Biochemist: What surface does the binder cover on our target, a DUF3644 domain-containing protein from Actinomycetes?

Structural biologist: A largely helical face, with hydrophobic side chains in the middle and charged residues and loops around the edge. The structures and binding effects we discuss are all calculated, not measured.

Biochemist: The target sequence is: MSAPYVSTKRLVDNSLAAMLAAVEVYNKPQMTYPDEVTVMLIVNAWELGLKATLRQKNRSIFYPKQRGERYRSVGLDDALGRVAANKLWPSGIDGPAVIANVKALAEYRDRAIHLYNAQGLGAVIYPFLQQNVLNYRDFMLAKFEKDLADSMTWQLLPLGATAPADAVQSMKVDKNATMVAEV

The starting design, a 68-residue minibinder, is: SESFWEALARIFRGANEDDYPDMFRKVYEVFEEFARENEDDFALLEDEARGFLIELLRAYLRRERERR

The two are predicted to dock like this:
């Protein structure tokens, strides 16, 4: 069988939809497993965004296969590796810092899949989640001129610290993980 | 048409705390519809969507066991 056709636009739209689903879960009160589901969806959004980056430059997003096998798309680590190998990381974005953040969330997801995370670890992961959403917004703006904030409703922002426009600015401030400018 | 991920976002947006037990059924129904359509994205999303559903079910069943 020939490789499935997957347009860059579809990958971008699916990536944004996955991140929006993550934000929807993140904002739900009393949802069972909100941190685990949120992290799973965030990692999937990055995988799709990285695949969109590869497809934008006509690079493969599939593993090699033998005749008769189905095509399988790459996961996070291999997508990151291919983006690096093709020099497709956006300039002006701190690649090592962004990659370290998403890999930390992927490890949290892997532990959640095996049910290793204790109750209460969600508080520890929150700064990583907030920073990741800001990093994702910057990445998608840089690569595709798509602003995640344009896709969000005013009611989807984390804990009502500010008005919707102010909450988007707060997310940008929080992306530095250090949150305090101690440099 | 609506993607798998767009359908998930809609399900989570519409759900409230009284609907959470039904959420896994709705997610599974969306997965079944996506798989049945056998569209261009099937090879892209099949393993991720299946893995996601399986891990959601495992997490839910563990939580139910702990409450009993």
């Amino acid at each position: 069988m020939s490789a499935p056709y997957v347009s860059t636009k579809r990958l971008v739209d699916n990536s944004l939809a996955a991140m929006l689903a993550a934000v929807e879960v993140y904002n739900k009160p009393q949802m069972t497993y909100p941190d685990e589901v949120t992290v799973m969806l965030i990692v999937n959004a990055w995988e799709l965004g990285l695949k969109a980056t590869l497809r934008q430059k006509n690079r493969s997003i599939f593993y090699p296969k033998q005749r008769g096998e189905r095509y399988r798309s790459v996961g996070l680590d291999d997508a990151l590796g291919r983006v690096a190998a093709n020099k497709l990381w956006p300039s002006g974005i701190d690649g090592p810092a962004v990659i370290a953040n998403v890999k930390a969330l992927a490890e949290y997801r892997d532990r959640a899949i095996h049910l290793y995370n204790a109750q209460g670890l969600g508080a520890v992961i929150y700064p990583f989640l907030q920073q990741n959403v800001l990093n994702y917004r910057d990445f998608m703006l840089a690569k595709f001129e798509k602003d995640l904030a344009d896709s969000m409703t005013w009611q989807l922002l984390p804990l009502g610290a500010t008005a919707p426009a102010d909450a988007v600015q707060s997310m940008k401030v929080d992306k530095n993980a250090t949150m305090v400018a101690e440099v | 048409s609506e993607s798998f991920w767009e359908a998930l976002a809609r399900i989570f947006r519409g759900a409230n705390e009284d609907d959470y037990p039904d959420m896994f059924r709705k997610v599974y129904e969306v997965f079944e519809e996506f798989a049945r359509e056998n569209e261009d994205d099937f090879a892209l999303l099949e393993d991720e969507a299946r893995g996601f559903l399986i891990e959601l079910l495992r997490a839910y069943l563990r939580r139910e066991r702990e409450r009993r």

How do they meet?

Structural biologist: Mainly through the binder's first and third helices. Helix 1 sets W5 and F12 against the target, and helix 3 contributes L44 and F52, among others.

Biochemist: Does the binder variant with E46->Q and L56->I raise, lower or preserve binding?

Structural biologist: It is predicted to lower it. Both lie in helix 3, where E46 has no stable partner and L56 only grazes target V37. The variant cannot be placed reliably, and those sparse contacts don't explain why.

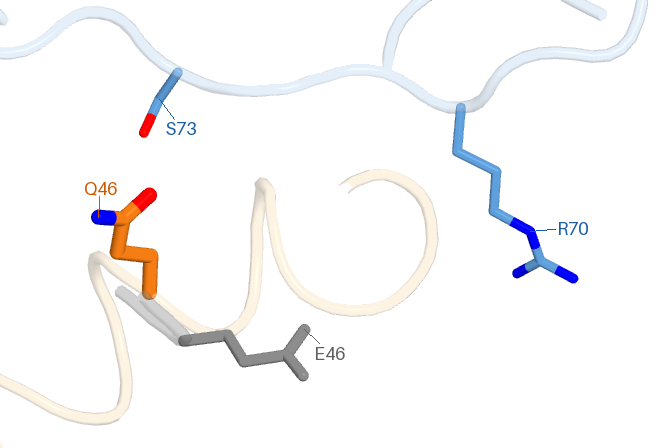
E46->Q near target R70 and S73, with the old side chain gray, the new one orange and target residues blue. These views use one predicted model apiece and draw its polar contacts as dashes; a bond that most other predictions lack is treated as absent in the text.

Biochemist: Briefly: L8->N, E17->K and F42->I, and binding?

Structural biologist: Impaired, in the prediction, with no dependable pose. L8 in helix 1 brushes target L41, loop residue E17 brushes target Q30, and F42 in helix 3 makes no lasting contact. Losing hydrophobic bulk might disturb the binder's own fold, but that is conjecture.

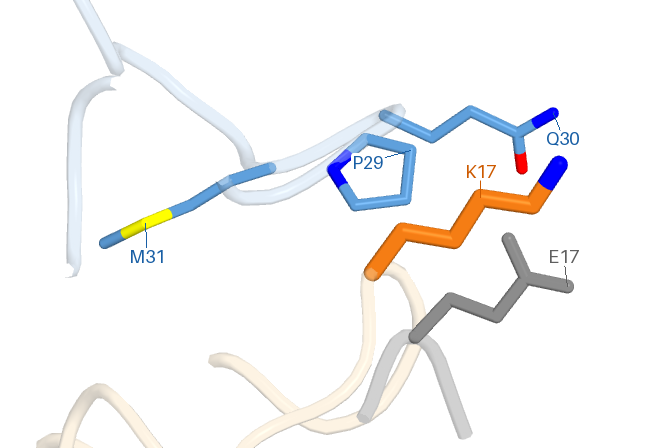
E17->K, overlaid on the earlier pose, near target P29, Q30 and M31.

Biochemist: Does the variant with E46->L, E48->W and R62->E lose affinity?

Structural biologist: Yes, a loss is predicted, and its placement is uncertain. Of these helix 3 residues, only E48 engages the target steadily, forming a salt bridge with K51 while lying near the like-charged E47. Tryptophan may suit that polar spot poorly, though the other substitutions could contribute.

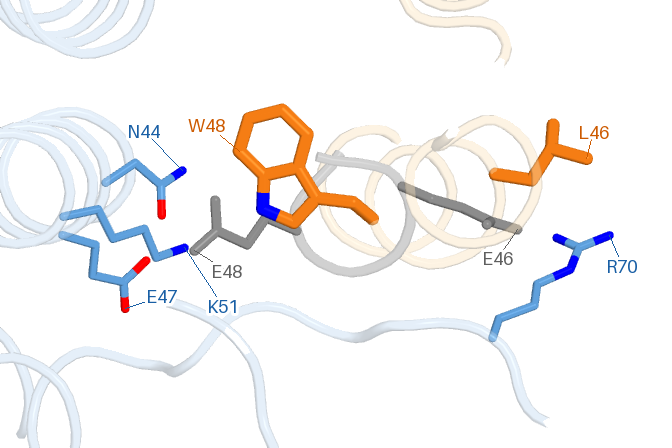
E48->W and E46->L, overlaid on the earlier pose, near target N44, E47, K51 and R70.

Biochemist: Is L44->V with E48->Q deleterious?

Structural biologist: No, it is predicted to be highly advantageous. In helix 3, L44 packs against target L11, L48, K51 and I61; the smaller valine keeps I61 and meets V6 and F62 instead. Q48 gives up the salt bridge but hydrogen-bonds to target N44, E47 and K51 and rests against L48. A neutral amide both donates and accepts hydrogen bonds, which plausibly suits these mixed charges while removing the repulsion. The credit can't be divided, and both substitutions enter the working design.

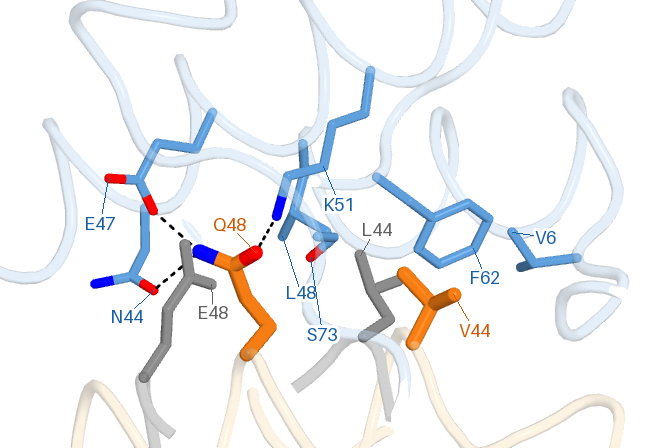
L44->V and E48->Q among target V6, N44, E47, L48, K51 and F62.

Biochemist: With A15->E, L45->V and D47->Y added, would the binder hold on more firmly?

Structural biologist: No, much less firmly, by prediction, and no convincing pose emerges. In the working design, loop residue A15 hydrogen-bonds through its backbone to target K28. In helix 3, L45 lies against target V6, R10 and N14, while D47 skims R72. Valine may be too short to fill leucine's place.

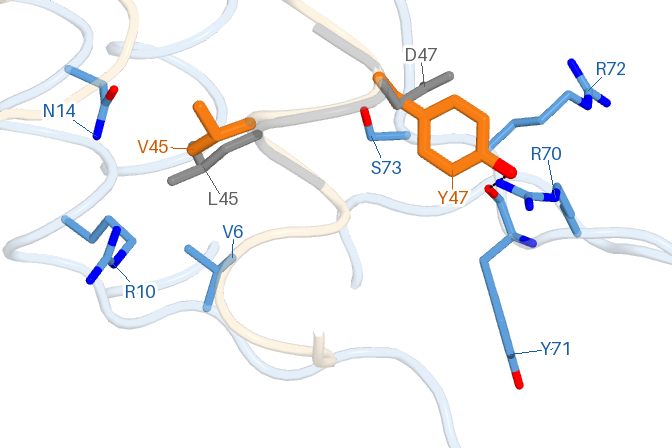
L45->V and D47->Y near target V6, R10, N14 and R72.

Biochemist: Is the F52->Q, L56->V variant likely to gain or lose affinity?

Structural biologist: Likely to lose a great deal. Both helix 3 positions still touch target M40, but Q52 lacks the phenylalanine's contact with target L41. The binder shifts, and its F12 leaves target M31 and V37 for A21 and K28. I infer that this hydrophobic patch needs fuller nonpolar cover.

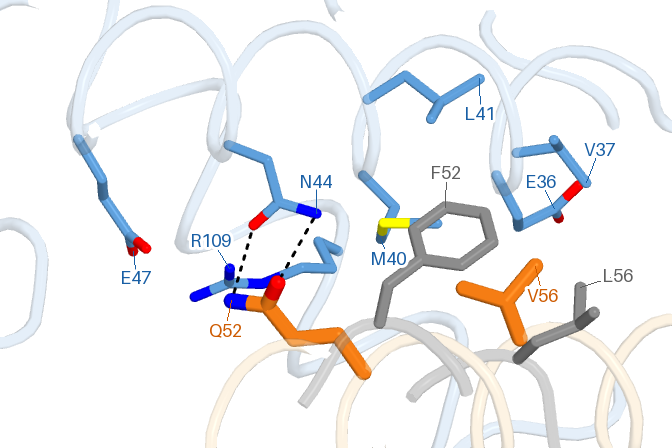
F52->Q and L56->V near target V37, M40 and L41.

Biochemist: Do E6->D, D47->W and Y60->A together raise, lower or preserve binding?

Structural biologist: They lower predicted binding sharply, leaving no trustworthy pose. E6 in helix 1, and D47 and Y60 in helix 3, only graze target A17, R72 and Y33, respectively. Such light contacts don't account for the result.

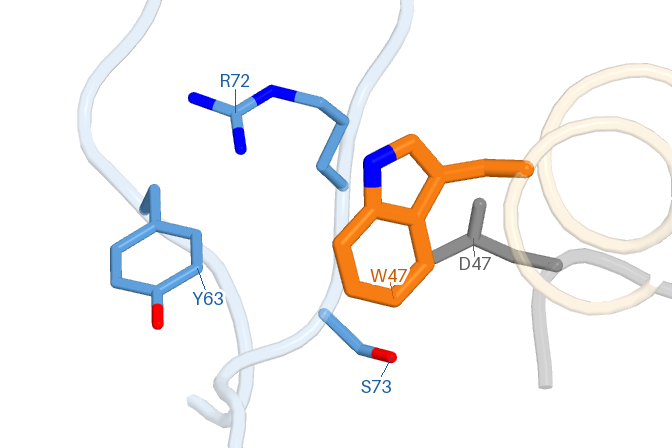
D47->W, overlaid on the earlier pose, near target Y63, R72 and S73.

Biochemist: In short, what do A59->K and E66->Y do to binding?

Structural biologist: They are predicted to impair it. In helix 3, A59 hardly reaches target E36, whereas lysine packs against E36, M40 and R109 and hydrogen-bonds to R109's backbone. Y66 finds target I113, where glutamate had no partner. However, binder R63 loses its salt bridge to target E36, and binder M23 leaves target M31. The new contacts may come at the expense of better ones.

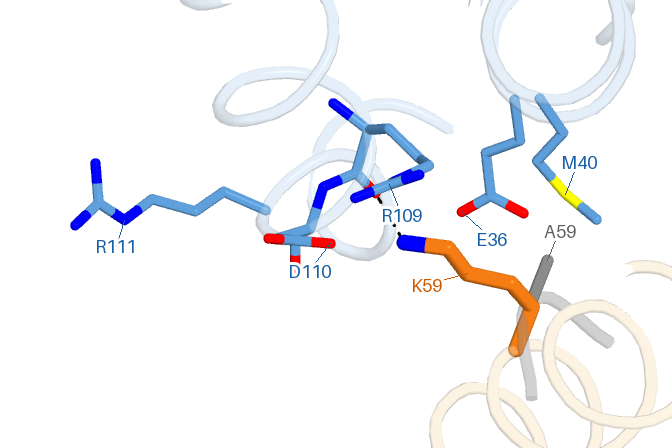
A59->K near target E36, M40 and R109.

Biochemist: Does the variant with L56->R, A59->V and R62->Q lose affinity?

Structural biologist: Yes, the predicted loss is large, and the pose is unresolved. Along helix 3, a charge replaces the leucine lying on target M40, the alanine beside target E36 grows, and the arginine that forms a salt bridge with E36 becomes neutral. Any of these could hurt.

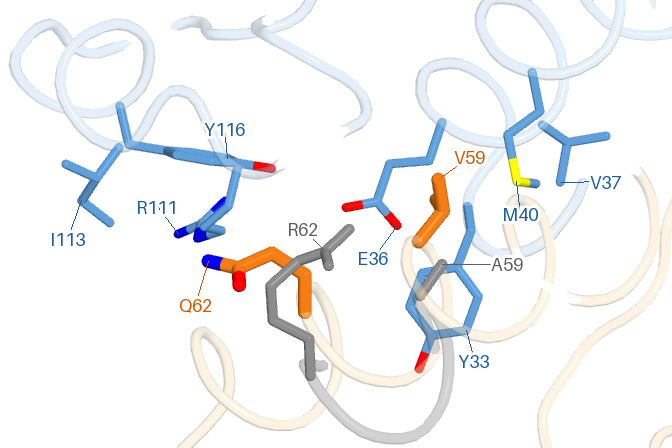
R62->Q and A59->V, overlaid on the earlier pose, near target Y33, E36, V37 and M40.

Biochemist: Are W5->M, D41->Y and Q48->F deleterious together?

Structural biologist: Yes, severely so in the prediction, with no reliable placement. W5 nestles among target N14, A17, A18, L41, N44 and L48 and hydrogen-bonds to N14; methionine lacks both its broad ring and its donor. Tyrosine removes the charge that pairs loop residue D41 with target R10, and phenylalanine cannot reproduce Q48's hydrogen bonds. The blame can't be apportioned.

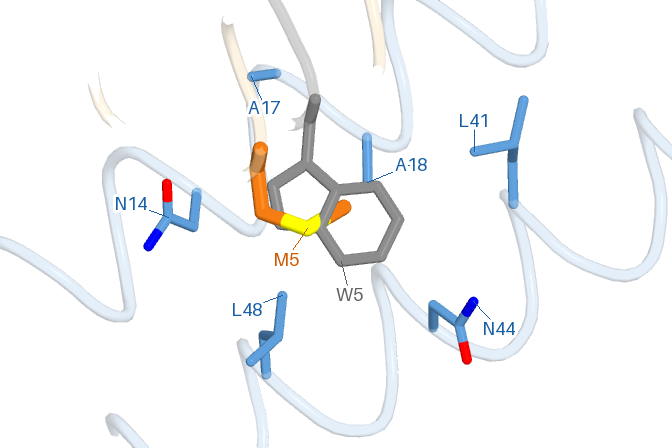
W5->M among target N14, A17, A18, L41, N44 and L48.

Biochemist: Would A43->L and F52->Y give the binder a firmer hold?

Structural biologist: No, a much weaker one is expected. In helix 3, A43 sits against target P4, but leucine merely brushes target Y71. Y52 leaves target M40 and L41 to pack against and hydrogen-bond with R109, and the binder shifts. Alongside the glutamine variant, this suggests that position 52 prefers a wholly nonpolar side chain, although neither substitution comes alone.

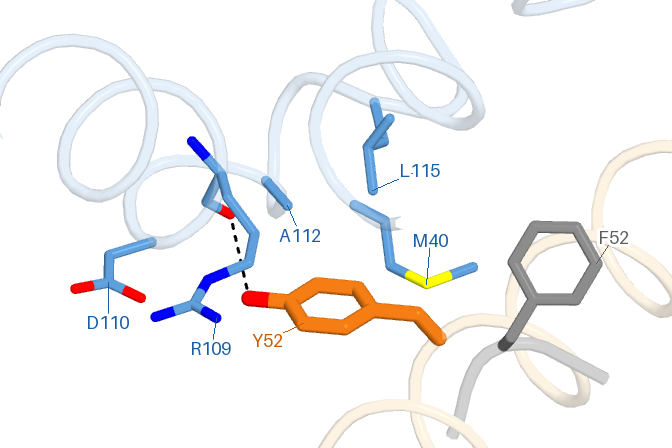
F52->Y, with the old binder overlaid on the new pose, near target M40, R109 and D110.

Biochemist: Assess L45->F with Y60->V: affinity gained or lost?

Structural biologist: Lost, and heavily, according to the prediction. F45 keeps leucine's contacts and adds target L11 and L48, while position 60 still skims target Y33. But binder W5 loses its hydrogen bond to target N14, so the larger ring may disturb that shared site.

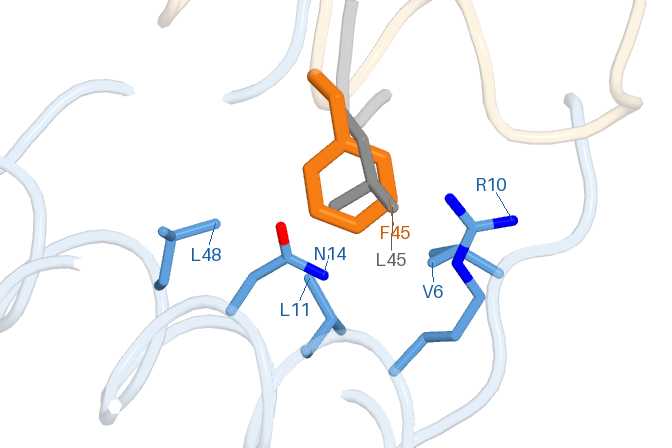
L45->F among target V6, R10, L11, N14 and L48.

Biochemist: Does A9->L with F12->L raise, lower or preserve binding?

Structural biologist: It lowers computed binding greatly. In helix 1, L9 extends alanine's contact with target A21 to L20 and E24. L12 keeps target V25 but gives up M31, V37 and L41. It gains a backbone hydrogen bond to target K28, while binder R13 and A15 lose theirs. Leucine probably can't span the patch that the ring covers.

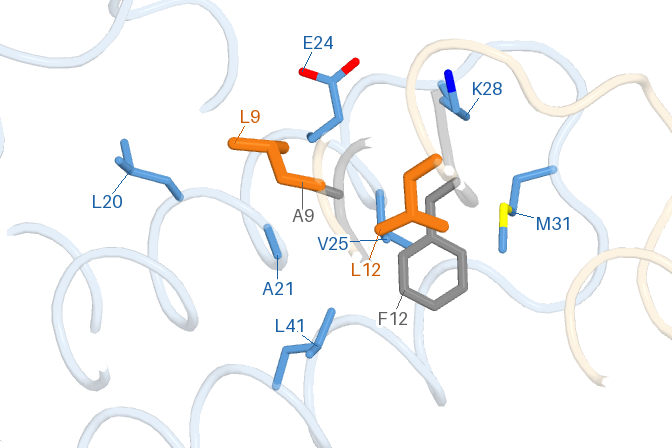
F12->L and A9->L near target A21, V25, K28, M31 and L41.

Biochemist: Briefly, A15->T, D18->T and E66->D?

Structural biologist: They improve predicted binding. In the loop after helix 1, T18 makes a backbone hydrogen bond to target T32, which aspartate only grazed. T15 loses alanine's bond to target K28, and binder M23 leaves target M31. In helix 3, D66 just reaches target H114. The loop may sit better, but the contacts don't settle it. All three join the working design.

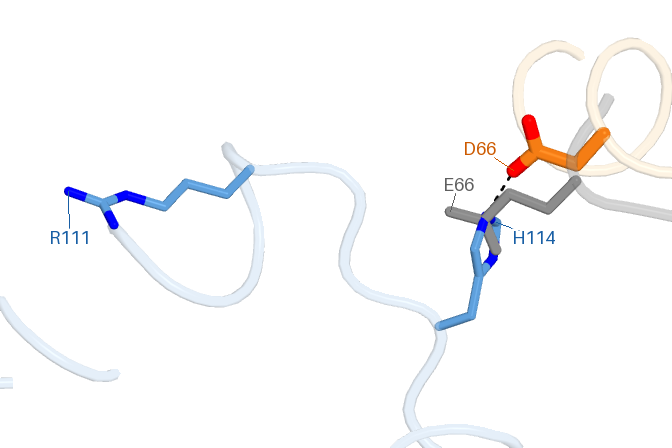
E66->D near target R111 and H114.

Biochemist: Does that design lose affinity with A9->L and L45->F?

Structural biologist: Yes, a loss is expected. L9 adds target L20, and F45 trades target R10 and N14 for L11 and L48. Binder S3 picks up a hydrogen bond to target N14, but W5 again loses its own, and binder F12 moves from target V37 toward A21. The extra bulk may unseat helix 1.

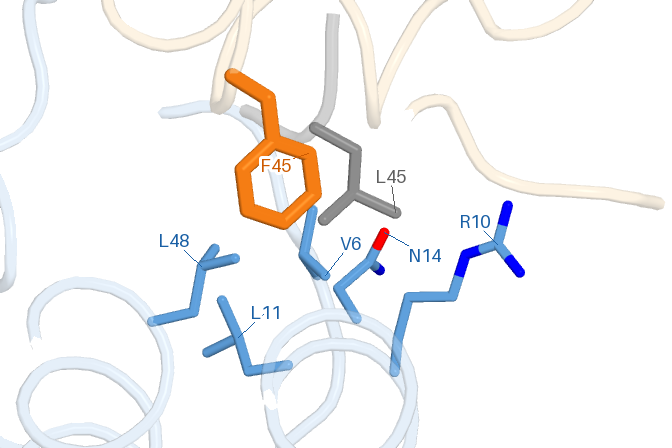
L45->F beside target V6, R10, L11, N14 and L48.

Biochemist: Is the combination of T18->H, Y20->L and E29->K deleterious?

Structural biologist: Yes, strongly, in the prediction. H18 loses the loop's backbone bond to target T32. In helix 2, L20 still meets target Y33, though without an aromatic ring, and position 29 has no steady target contact either way. The lost bond may matter, but hardly explains so large a drop.

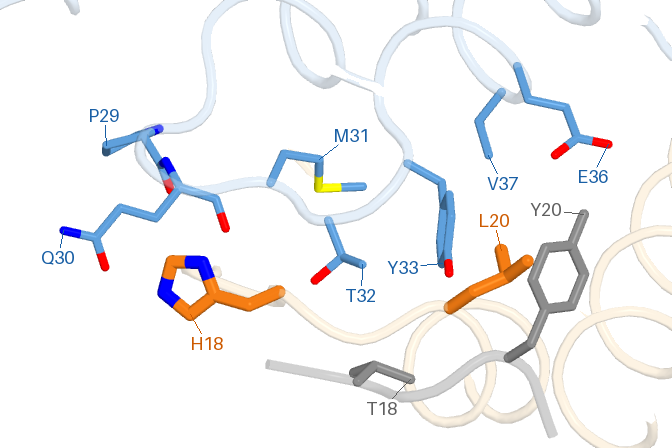
Y20->L and T18->H near target M31, T32 and Y33.

Biochemist: Would the binder grip more firmly with A9->L and E55->W?

Structural biologist: No, far less firmly, the prediction says, and it offers no credible pose. E55 in helix 3 lies against target M40, near the like-charged D110. Tryptophan removes that charge but may be too large, and L9 could crowd the spot at target A21.

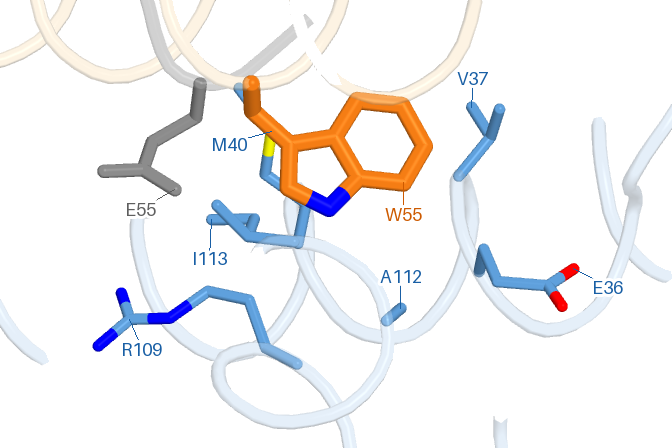
E55->W near target E36, M40 and R109.

Biochemist: Is D41->N with L45->N likely to gain or lose affinity?

Structural biologist: Likely to lose it, by a wide margin. Binder N41 drops aspartate's contact with target Y5. N45 exchanges leucine's packing for a hydrogen bond to target N14, while binder W5 again loses its bond there. A small polar group seems a poor replacement for that nonpolar surface.

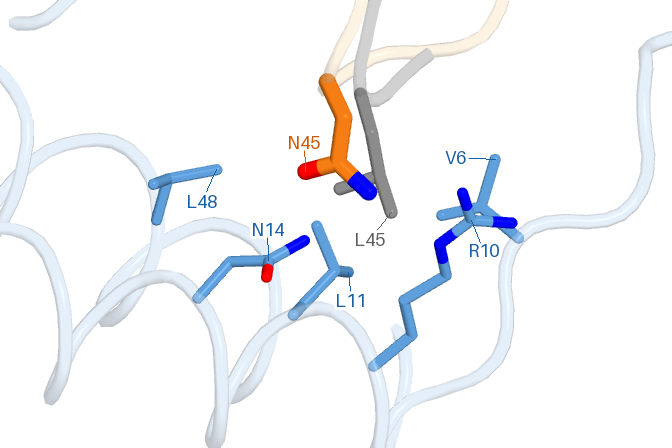
L45->N near target V6, R10 and N14.

Biochemist: Which design is best overall?

Structural biologist: The one carrying A15->T, D18->T, L44->V, E48->Q and E66->D. It is predicted to bind far better than the start, with a confidently modelled interface.

Its sequence is: SESFWEALARIFRGTNETDYPDMFRKVYEVFEEFARENEDDFAVLEDQARGFLIELLRAYLRRERDRR

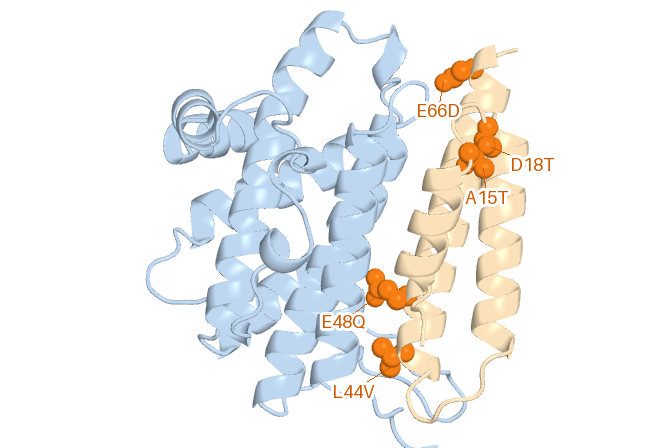
The whole final complex, with the target pale blue, the binder pale orange and side chains that differ from the start as orange spheres.

Biochemist: So what does this target want from a binder?

Structural biologist: The predictions favor aromatic anchors: W5 hydrogen-bonded to target N14, F12 over target V25 and V37, and F52 on target M40 and L41. Around them, they favor compact nonpolar residues, namely A9, A43, V44, L45 and L56. Where the target presents N44, E47 and K51, they favor the neutral amide of Q48, paired with V44. At the rim, binder R13 pairs with target E24, binder R62 and R63 with target E36, and the loop at T18 bonds to target T32.

Because the substitutions come in groups, each individual preference is an inference. Still, the predictions argue against shrinking the anchors, putting polar groups at binder positions 45, 52 or 56, or adding bulk at 9, 45 or 48. Extra contacts tend not to pay when they displace those already holding the binder in place.